The target was a bacterial response regulatory domain-containing protein.

Target sequence: MSKKILIVEDEQEFFFFYEMMLEDTDYTIVHALDGKQALEMIETEKPDLIILDLLLDKLPGDEFLKQLKSSPPYKDIPVIVASSFSPHSNKTIFEIDPDVSYLEKPFTQERLMEVIKRKIE

Starting minibinder sequence: SRDERAYERFVRVMIKLGKRAFASETEAEYLRTKRQVEAAMAEALERIKEPKVRRSLVRLIELFKDWMVWASPEGRAATDRRDAATGQ

In silico complex, binder last:
């Protein structure tokens, strides 16, 4: 069974990078444009992993993460946070989700695959 | 539209060249691929005129240029060092 990854990214052009990097994999990729859509899609798509951009227009990524981890049906879904800022600049993310993995932009395909496999394999 | 189809072809070209750049083993291989990227970008900028499509094109080019800085063998090594330093 292929694993399903929900990518929460409000910029379509940036989503193309994920498509590029994951094109040759078995993963099924679904795309949410904001945190509200993402919450709706979690219920219908039942993803195995969430990749979350912290810089979202409507709902900041850390607030989305708080909502996710406070919701018992969803709190155990593994999360990778992607950000242009150092993880030292976003320390509160680790307080919200101690198991979160952090991808600092820019990252390579190899690094993305390594972190994904660590979270869902 | 014609410009939308040209943009879609450009995206597919960028995906192929991006993968090649990140797989480069030498600076010479990286620079050869980078020149191909630049040529494809220049051609797309000359061909695509429809304002909505052009805005997407310009944004995608901007993102690819930023990412390409790090695709070289040395750039990839630098991201590895950055990630090791932050425990990622």
């Amino acid at each position: 069974m292929s694993k399903k990854i929900l990518i929460v990214e409000d910029e379509q052009e940036f989503f193309f990078f994920y498509e590029m990097m994951l094109e040759d994999t078995d993963y099924t990729i679904v795309h949410a444009l904001d945190g509200k859509q993402a919450l709706e899609m979690i219920e219908t798509e039942k993803p195995d992993l969430i990749i979350l951009d912290l810089l979202l227009d409507k709902l900041p990524g850390d607030e989305f993460l708080k909502q996710l981890k406070s919701s018992p049906p969803y709190k155990d879904i593994p999360v990778i946070v992607a950000s242009s800022f150092s993880p030292h600049s976003n320390k509160t993310i680790f307080e919200i989700d101690p198991d979160v993995s952090y991808l600092e932009k820019p990252f390579t395909q190899e690094r993305l695959m390594e972190v994904i496999k660590r979270k869902i394999e | 539209s014609r410009d939308e189809r040209a943009y879609e072809r450009f995206v597919r070209v960028m995906i192929k060249l991006g993968k090649r750049a990140f797989a480069s083993e030498t600076e010479a291989e990286y620079l050869r691929t980078k020149r191909q990227v630049e040529a494809a970008m220049a051609e797309a900028l000359e061909r695509i005129k429809e304002p909505k499509v052009r805005r997407s094109l310009v944004r995608l080019i901007e993102l690819f240029k930023d990412w390409m800085v790090w695709a070289s063998p040395e750039g990839r090594a630098a991201t590895d060092r950055r990630d090791a330093a932050t425990g990622q």

All structures and outcomes described here were predicted computationally, and none has been tested by experiment.

## Variant 1: I15K

Under I15K, the interface with the target was predicted to become much stronger than in the starting design. In helix 1 of the binder, I15 had rested against target M20 alone. The lysine kept that contact, lay along target F16 and E19, and formed salt bridges with target E19 and E23. Target F16 also exchanged a contact with binder Y7 for one with binder M14. Lysine probably suited this site because its hydrocarbon stem could cover nonpolar surface while its charged tip reached the adjacent glutamates. This variant became the baseline, the best design so far and the one on which the next substitution was made.

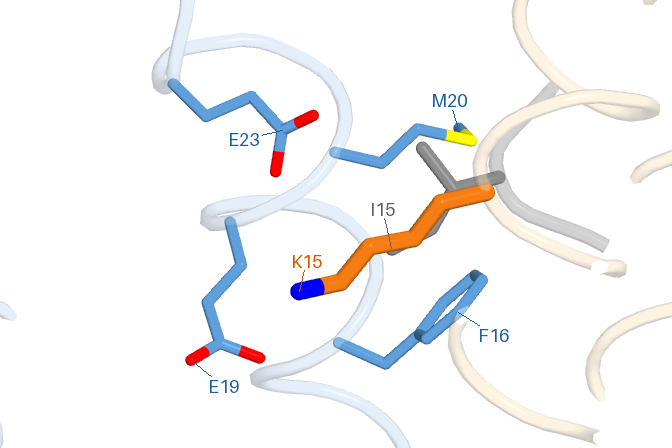
Binder substitution I15K, with the old side chain in gray, the new one in orange and target residues F16, E19, M20 and E23 in blue. The close-ups each come from a single predicted structure, whose polar contacts are dashed; only those that persist from model to model count as bonds in the text.

## Variant 2: D80R

When D80R was evaluated, the resulting design was predicted to bind more tightly than the baseline. Binder D80, in helix 4, had made no consistent contact with the target, whereas the arginine formed a salt bridge with target E110. Replacing a short acidic side chain with a long basic one appears to have supplied both the reach and the charge needed to engage this glutamate. D80R was carried forward.

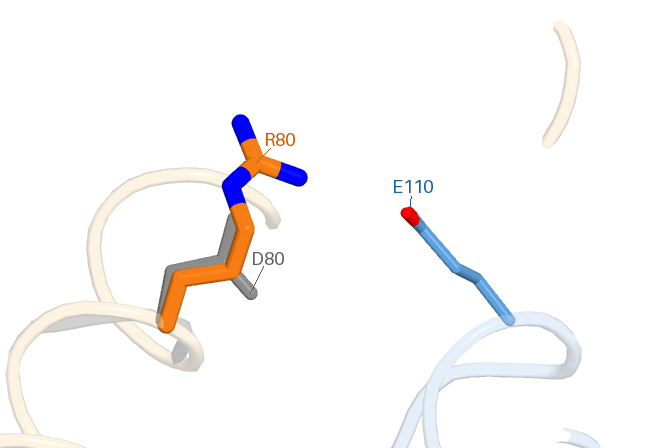
Binder substitution D80R beside target E110.

## Variant 3: F22E

F22E seemed to enhance the predicted affinity over the baseline. In binder helix 1, F22 had leaned on target T108. The glutamate preserved that contact, extended it to target Q109 and formed a hydrogen bond with the backbone of Q109. Elsewhere, binder R82 gained a hydrogen bond to the backbone of target K105, while binder W67 gained packing against target M20 and lost it against target F14, P106 and F107. A carboxylate can accept hydrogen bonds from the exposed backbone amides at the start of a helix, which may explain its advantage over phenylalanine here. F22E joined the baseline.

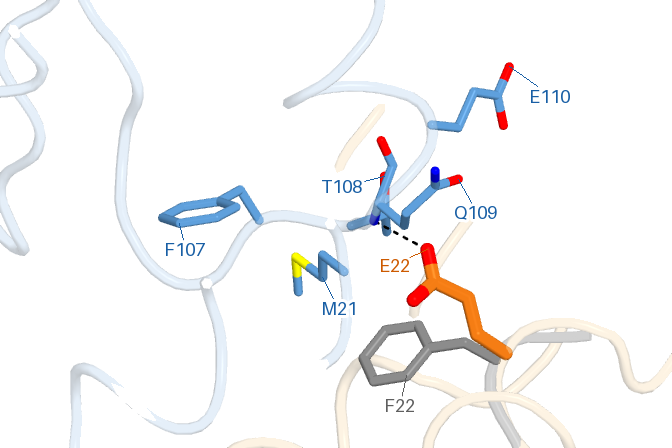
Binder substitution F22E with target M21, F107, T108, Q109 and E110.

## Variant 4: W70V

Relative to the baseline, W70V strengthened the modelled association with the target. The tryptophan in binder helix 3 had contacted only target P106, but the smaller valine fitted against P106, F107 and T108. Binder L60 also reached target F17, and binder E22 gained a hydrogen bond to the backbone of target E110, although this placed two negative charges close together. Binder R76 lost contact with target T108, and binder R82 lost its packing and backbone hydrogen bond with target E104. A compact nonpolar side chain probably settled against this target loop more readily than a broad indole ring. W70V was retained alongside the earlier substitutions.

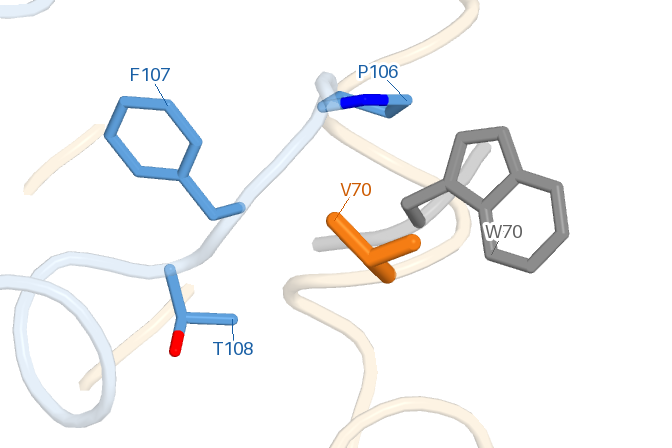
Binder substitution W70V against target P106, F107 and T108.

## Variant 5: V70I

Carrying V70I, the binder was essentially unchanged in predicted binding relative to the baseline. Isoleucine met the same target residues as valine, namely P106, F107 and T108, while contacts lapsed between binder L60 and target F17 and between binder W67 and target P106. The site apparently accepted either branched aliphatic side chain, with no net benefit from the extra carbon. The baseline kept V70.

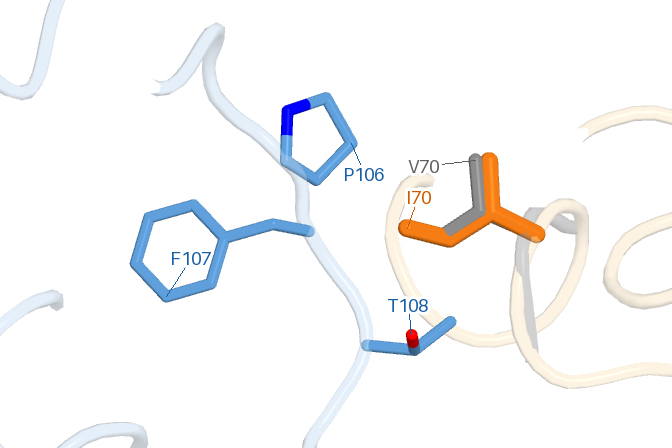
Binder substitution V70I against target P106, F107 and T108.

## Variant 6: D66W

With D66W, the interface was predicted to become much weaker than that of the baseline. Binder D66, in helix 3, had only grazed target P106. The variant could not be placed reliably on the target, so no contacts could be assigned to the tryptophan. One possibility is that its large ring did not fit the space beside the target loop, since a residue that makes little contact may still have little room to grow. The substitution was discarded.

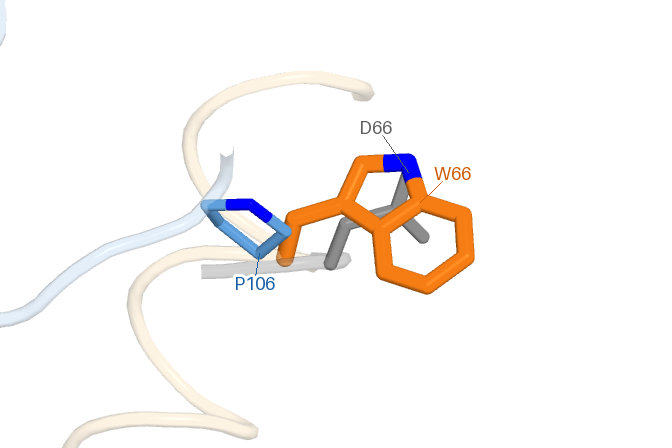
Binder substitution D66W near target P106, with the variant superimposed on the pose of the earlier design.

## Variant 7: G18Y

Evaluation of G18Y gave a design expected to bind far more loosely than the baseline. Binder G18, in helix 1, had made only marginal contact with target M20, whereas tyrosine pressed against both M20 and M21. Binder F64 gained contact with target M20, as did binder W67 with target F14 and K105. However, binder M14 left target F16, and binder K15 lost its salt bridge to target E19. Glycine probably allowed helix 1 to lie close to the target, and the added bulk may have disturbed that fit even while creating new contacts. G18 was kept.

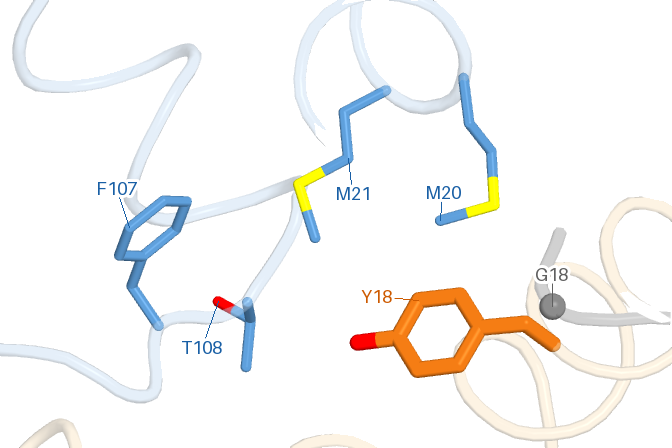
Binder substitution G18Y with target M20, M21, F107 and T108.

## Variant 8: G18I

G18I appeared to diminish the computed affinity sharply from the baseline. Where glycine had brushed target M20, isoleucine found no stable partner. Binder F64 gained contact with target M20 and binder D66 with target P106, but binder M14 and K15 both separated from target F16, and the salt bridge from K15 to target E19 was again lost. The shared losses under an aromatic and an aliphatic substitution suggested a shortage of space at this position. The baseline was unchanged.

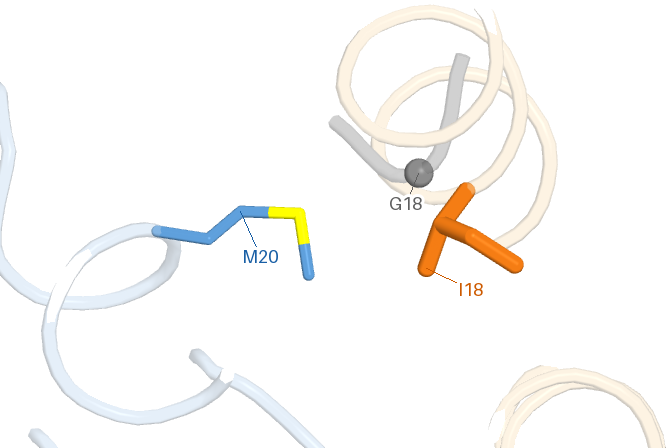
Binder substitution G18I near target M20.

## Variant 9: L60V

Compared with the baseline, L60V weakened the predicted association. Binder L60, in helix 3, had spanned target E13, F16 and F17, whereas valine reached only E13. Binder S56 gained packing against target E13, but binder W67 lost it against target P106 and binder V70 against target F107. Valine was probably too short to cover the two phenylalanines on the target helix. Because the contact between binder L60 and target F17 had also lapsed without penalty under V70I, losing target F16 as well may have been the more costly change. L60 was retained.

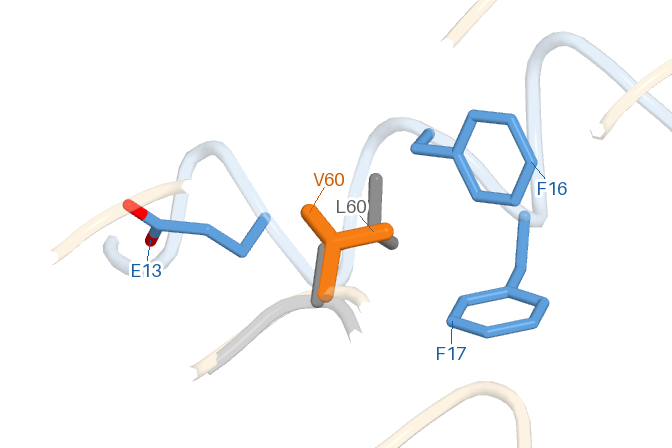
Binder substitution L60V with target E13, F16 and F17.

## Variant 10: M14L

The binder carrying M14L was comparable to the baseline in modelled binding. At this helix 1 position, leucine took over the contact that methionine had made with target F16. Contacts of binder L60 with target F17 and of binder V70 with target F107 disappeared without evident cost. Either medium-sized nonpolar side chain seemed adequate to cover the aromatic ring, and M14L was not carried forward.

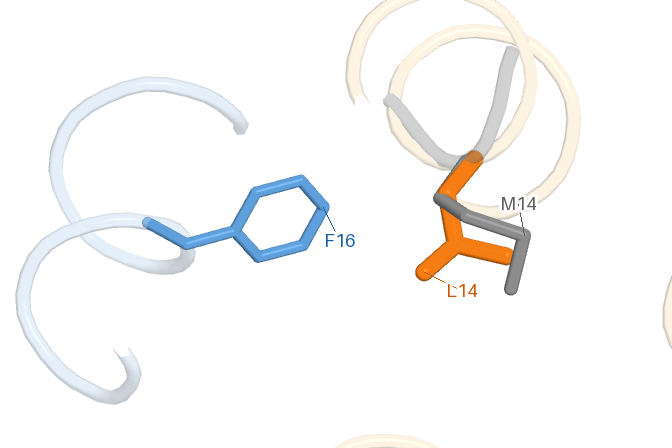
Binder substitution M14L beside target F16.

## Variant 11: S56R

Under S56R, the predicted interface became neither appreciably stronger nor weaker than that of the baseline. Binder S56, in helix 3, had formed a hydrogen bond with target E13, and arginine instead lay against that glutamate and formed a salt bridge with it. The charge pair may have offered little over the existing hydrogen bond once the cost of ordering and desolvating a long side chain was paid. The baseline kept S56.

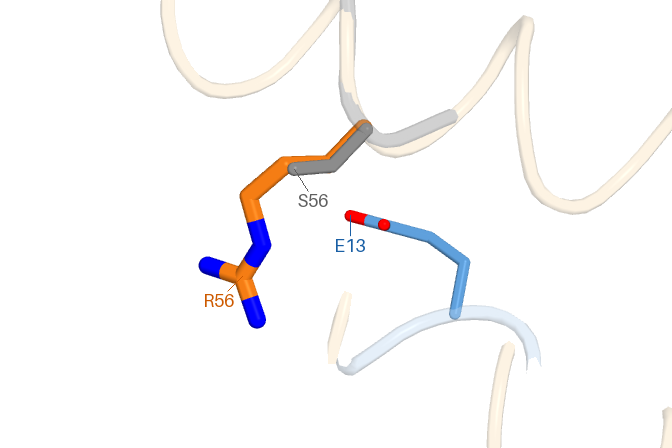
Binder substitution S56R beside target E13.

## Variant 12: K15M

When K15M was assessed, the result was a far looser predicted binder than the baseline. Binder K15 had contacted target F16 and M20 while pairing with target E19 and E23. Methionine touched target M20 and M21 and could form neither salt bridge. Its neighbours in helix 1 also rearranged: binder V11 gained target M20, binder M14 lost target F16, and binder K19 exchanged its packing against target M20 and E23 for a contact with target Q109. Both methionine and the original isoleucine had thus fared much worse than lysine, which pointed to the positive charge as the important feature. K15 was retained.

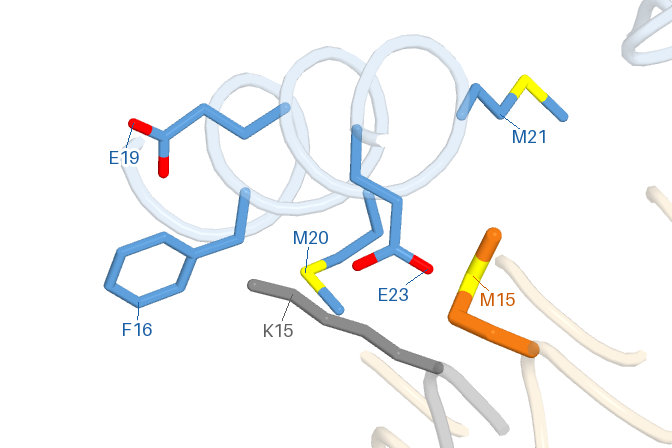
Binder substitution K15M with target F16, E19, M20, M21 and E23.

## Variant 13: K19I

K19I seemed to reduce the predicted affinity to far below that of the baseline. One turn along helix 1 from binder K15, K19 had lain across target M20 and E23 and formed salt bridges with target E23 and D24. No dependable bound arrangement emerged for the variant, leaving the contacts of isoleucine unknown. A short, uncharged side chain could not have maintained either salt bridge, which is a plausible cause of the decline. The substitution was not adopted.

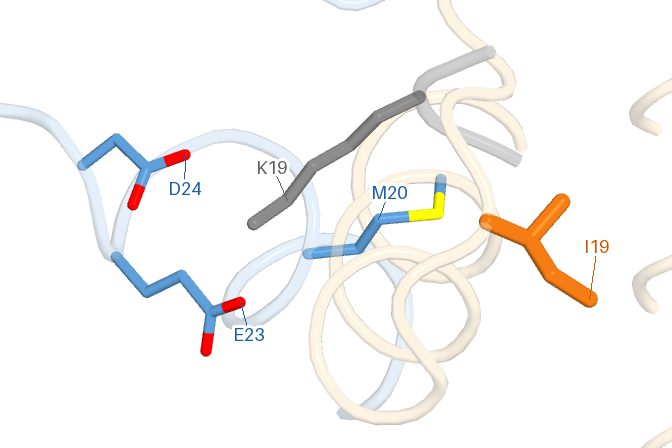
Binder substitution K19I near target M20, E23 and D24, with the variant superimposed on the pose of the earlier design.

## Variant 14: R12E

Relative to the baseline, R12E did not appreciably alter the computed association. Neither arginine nor glutamate at this position in binder helix 1 made persistent contact with the target. Tolerance of a full charge reversal suggested that positive charge on this helix mattered mainly where it directly met acidic target residues. The baseline kept R12.

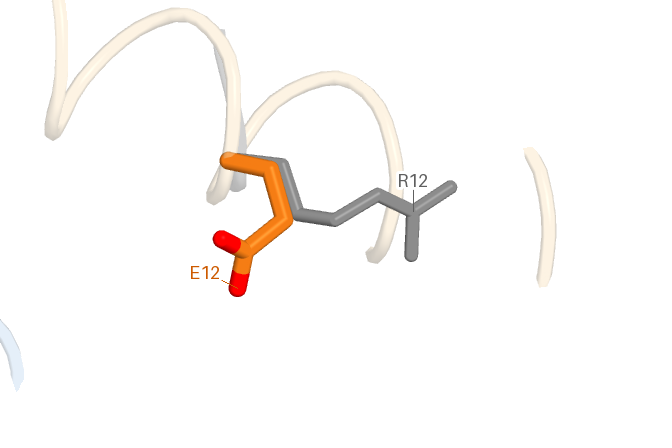
Binder substitution R12E, with no target residue near enough to be shown.

## Variant 15: W67L

Carrying W67L, the binder was severely impaired in predicted binding compared with the baseline. From helix 3, binder W67 had contacted target F17, M20, M21 and P106 and donated a hydrogen bond to the backbone of target F107. The placement of the leucine variant was too uncertain for its contacts to be described. Leucine lacks both the broad ring and the side-chain hydrogen-bond donor of tryptophan, so it probably could not span the target helix and the adjacent loop in the same way. W67 was kept.

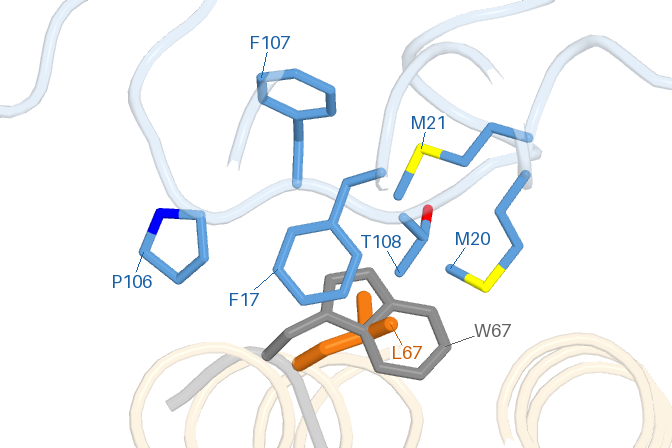
Binder substitution W67L with target F17, M20, M21, P106, F107 and T108.

## Variant 16: R80K

With R80K, the interface was expected to remain about as strong as that of the baseline. Lysine in binder helix 4 preserved the salt bridge that arginine had made with target E110, although binder V70 lost contact with target F107. The position therefore appeared to need a long, positively charged side chain, with no particular preference for the guanidinium group. R80 remained in the baseline.

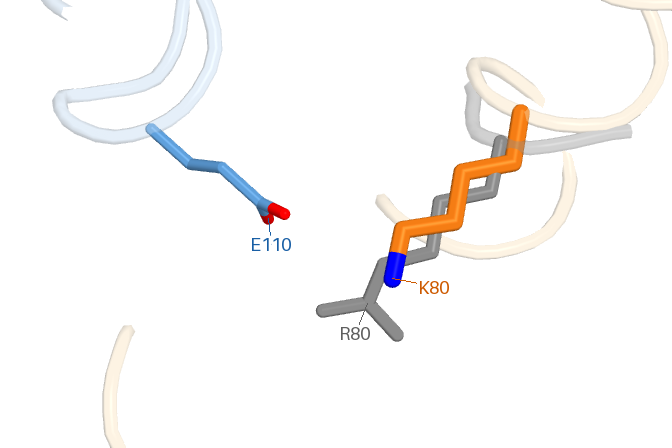
Binder substitution R80K beside target E110.

## Variant 17: G18L

On evaluation, G18L yielded a design predicted to bind much more loosely than the baseline. In place of the faint contact between glycine and target M20, leucine merely skimmed target F17, M20 and M21. Binder K15, F64 and D66 gained packing against target E23, M20 and P106, respectively, but binder V11, M14 and K15 all lost target F16. As with tyrosine and isoleucine, the added side chain seemed to displace helix 1 from its close fit against the target. The glycine was again retained.

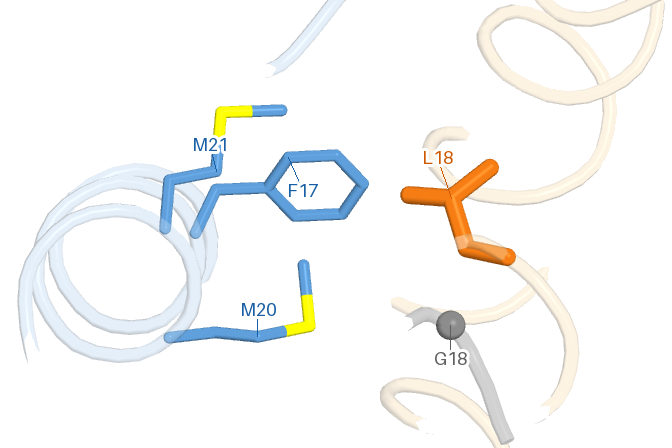
Binder substitution G18L with target F17, M20 and M21.

## Variant 18: V70D

V70D appeared to diminish the modelled affinity greatly relative to the baseline. Binder V70 had covered target P106, F107 and T108, whereas aspartate retained only P106. Binder E22 also lost its hydrogen bond to the backbone of target E110, and binder L60 lost contact with target F17. Aspartate is close to valine in size, so the likely penalty lay in placing a charge against a largely nonpolar surface. The substitution was rejected.

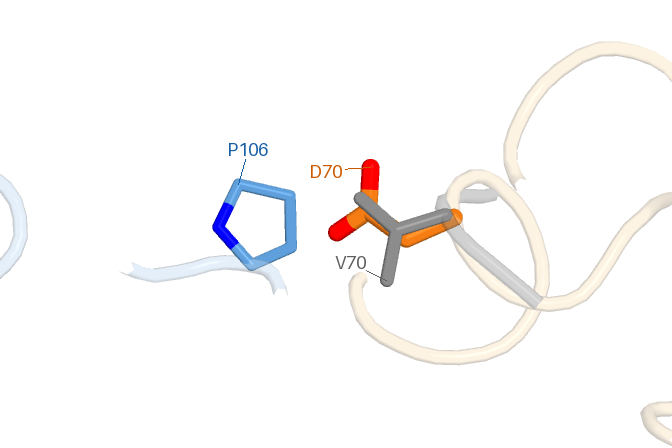
Binder substitution V70D near target P106, with the earlier binder superimposed on the new pose.

## Variant 19: F64L

Compared with the baseline, F64L left the predicted association much as it was. In binder helix 3, leucine contacted target F16 and F17 just as phenylalanine had, while binder L60 lost target F17 and binder V70 lost target F107. Nonpolar coverage of the two target rings seemed sufficient here, with no evident need for an aromatic partner. The baseline kept F64.

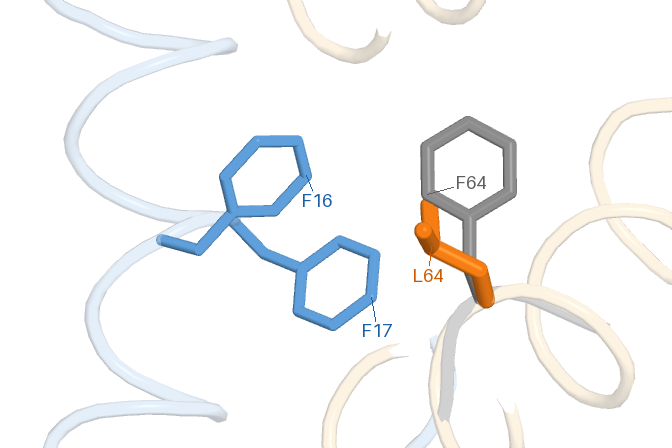
Binder substitution F64L against target F16 and F17.

## The resulting design and the preferences of the target

The best design overall was I15K+F22E+W70V+D80R. It was predicted to bind far more strongly than the starting design, and its interface was modelled with confidence.

Final sequence: SRDERAYERFVRVMKKLGKRAEASETEAEYLRTKRQVEAAMAEALERIKEPKVRRSLVRLIELFKDWMVVASPEGRAATRRRDAATGQ

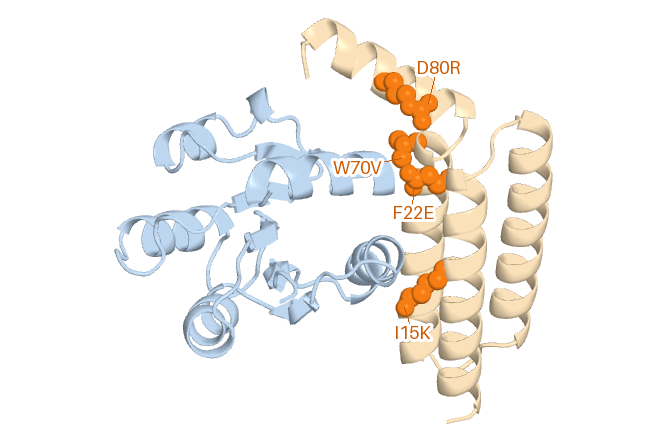
The whole final complex, with the target in pale blue, the binder in pale orange and the side chains changed by I15K+F22E+W70V+D80R as orange spheres.

The predictions favored a nonpolar core over target F14, F16, F17, M20 and M21 and the loop from P106 to T108. Binder helix 3 supplied most of it, with tryptophan at position 67 providing breadth and a hydrogen bond to the target backbone, leucine at 60 providing reach, and valine or isoleucine at 70 fitting the loop. Binder positions 14 and 64 accepted leucine in place of their original nonpolar residues. Binder V11 and L63 also contacted this surface but were not varied.

Around that core, the predictions favored polar side chains with specific partners. These were lysines at binder positions 15 and 19 facing target E19, E23 and D24, arginine or lysine at binder position 80 facing target E110, and glutamate at binder position 22 engaging the backbone of target Q109 and E110. Serine and arginine served about equally at binder position 56, and the salt bridges from binder R59 and D83 to target E11 and R111, respectively, were not probed.

The changes to avoid, according to the predictions, were nonpolar replacements for binder K15 or K19, smaller side chains at binder positions 60 and 67, and a bulky ring or negative charge at position 70. Predicted binding also fell sharply when bulk was added at binder G18 or D66, so the favored design kept glycine at 18 and a small residue at 66, where the two proteins appeared to leave little room between them.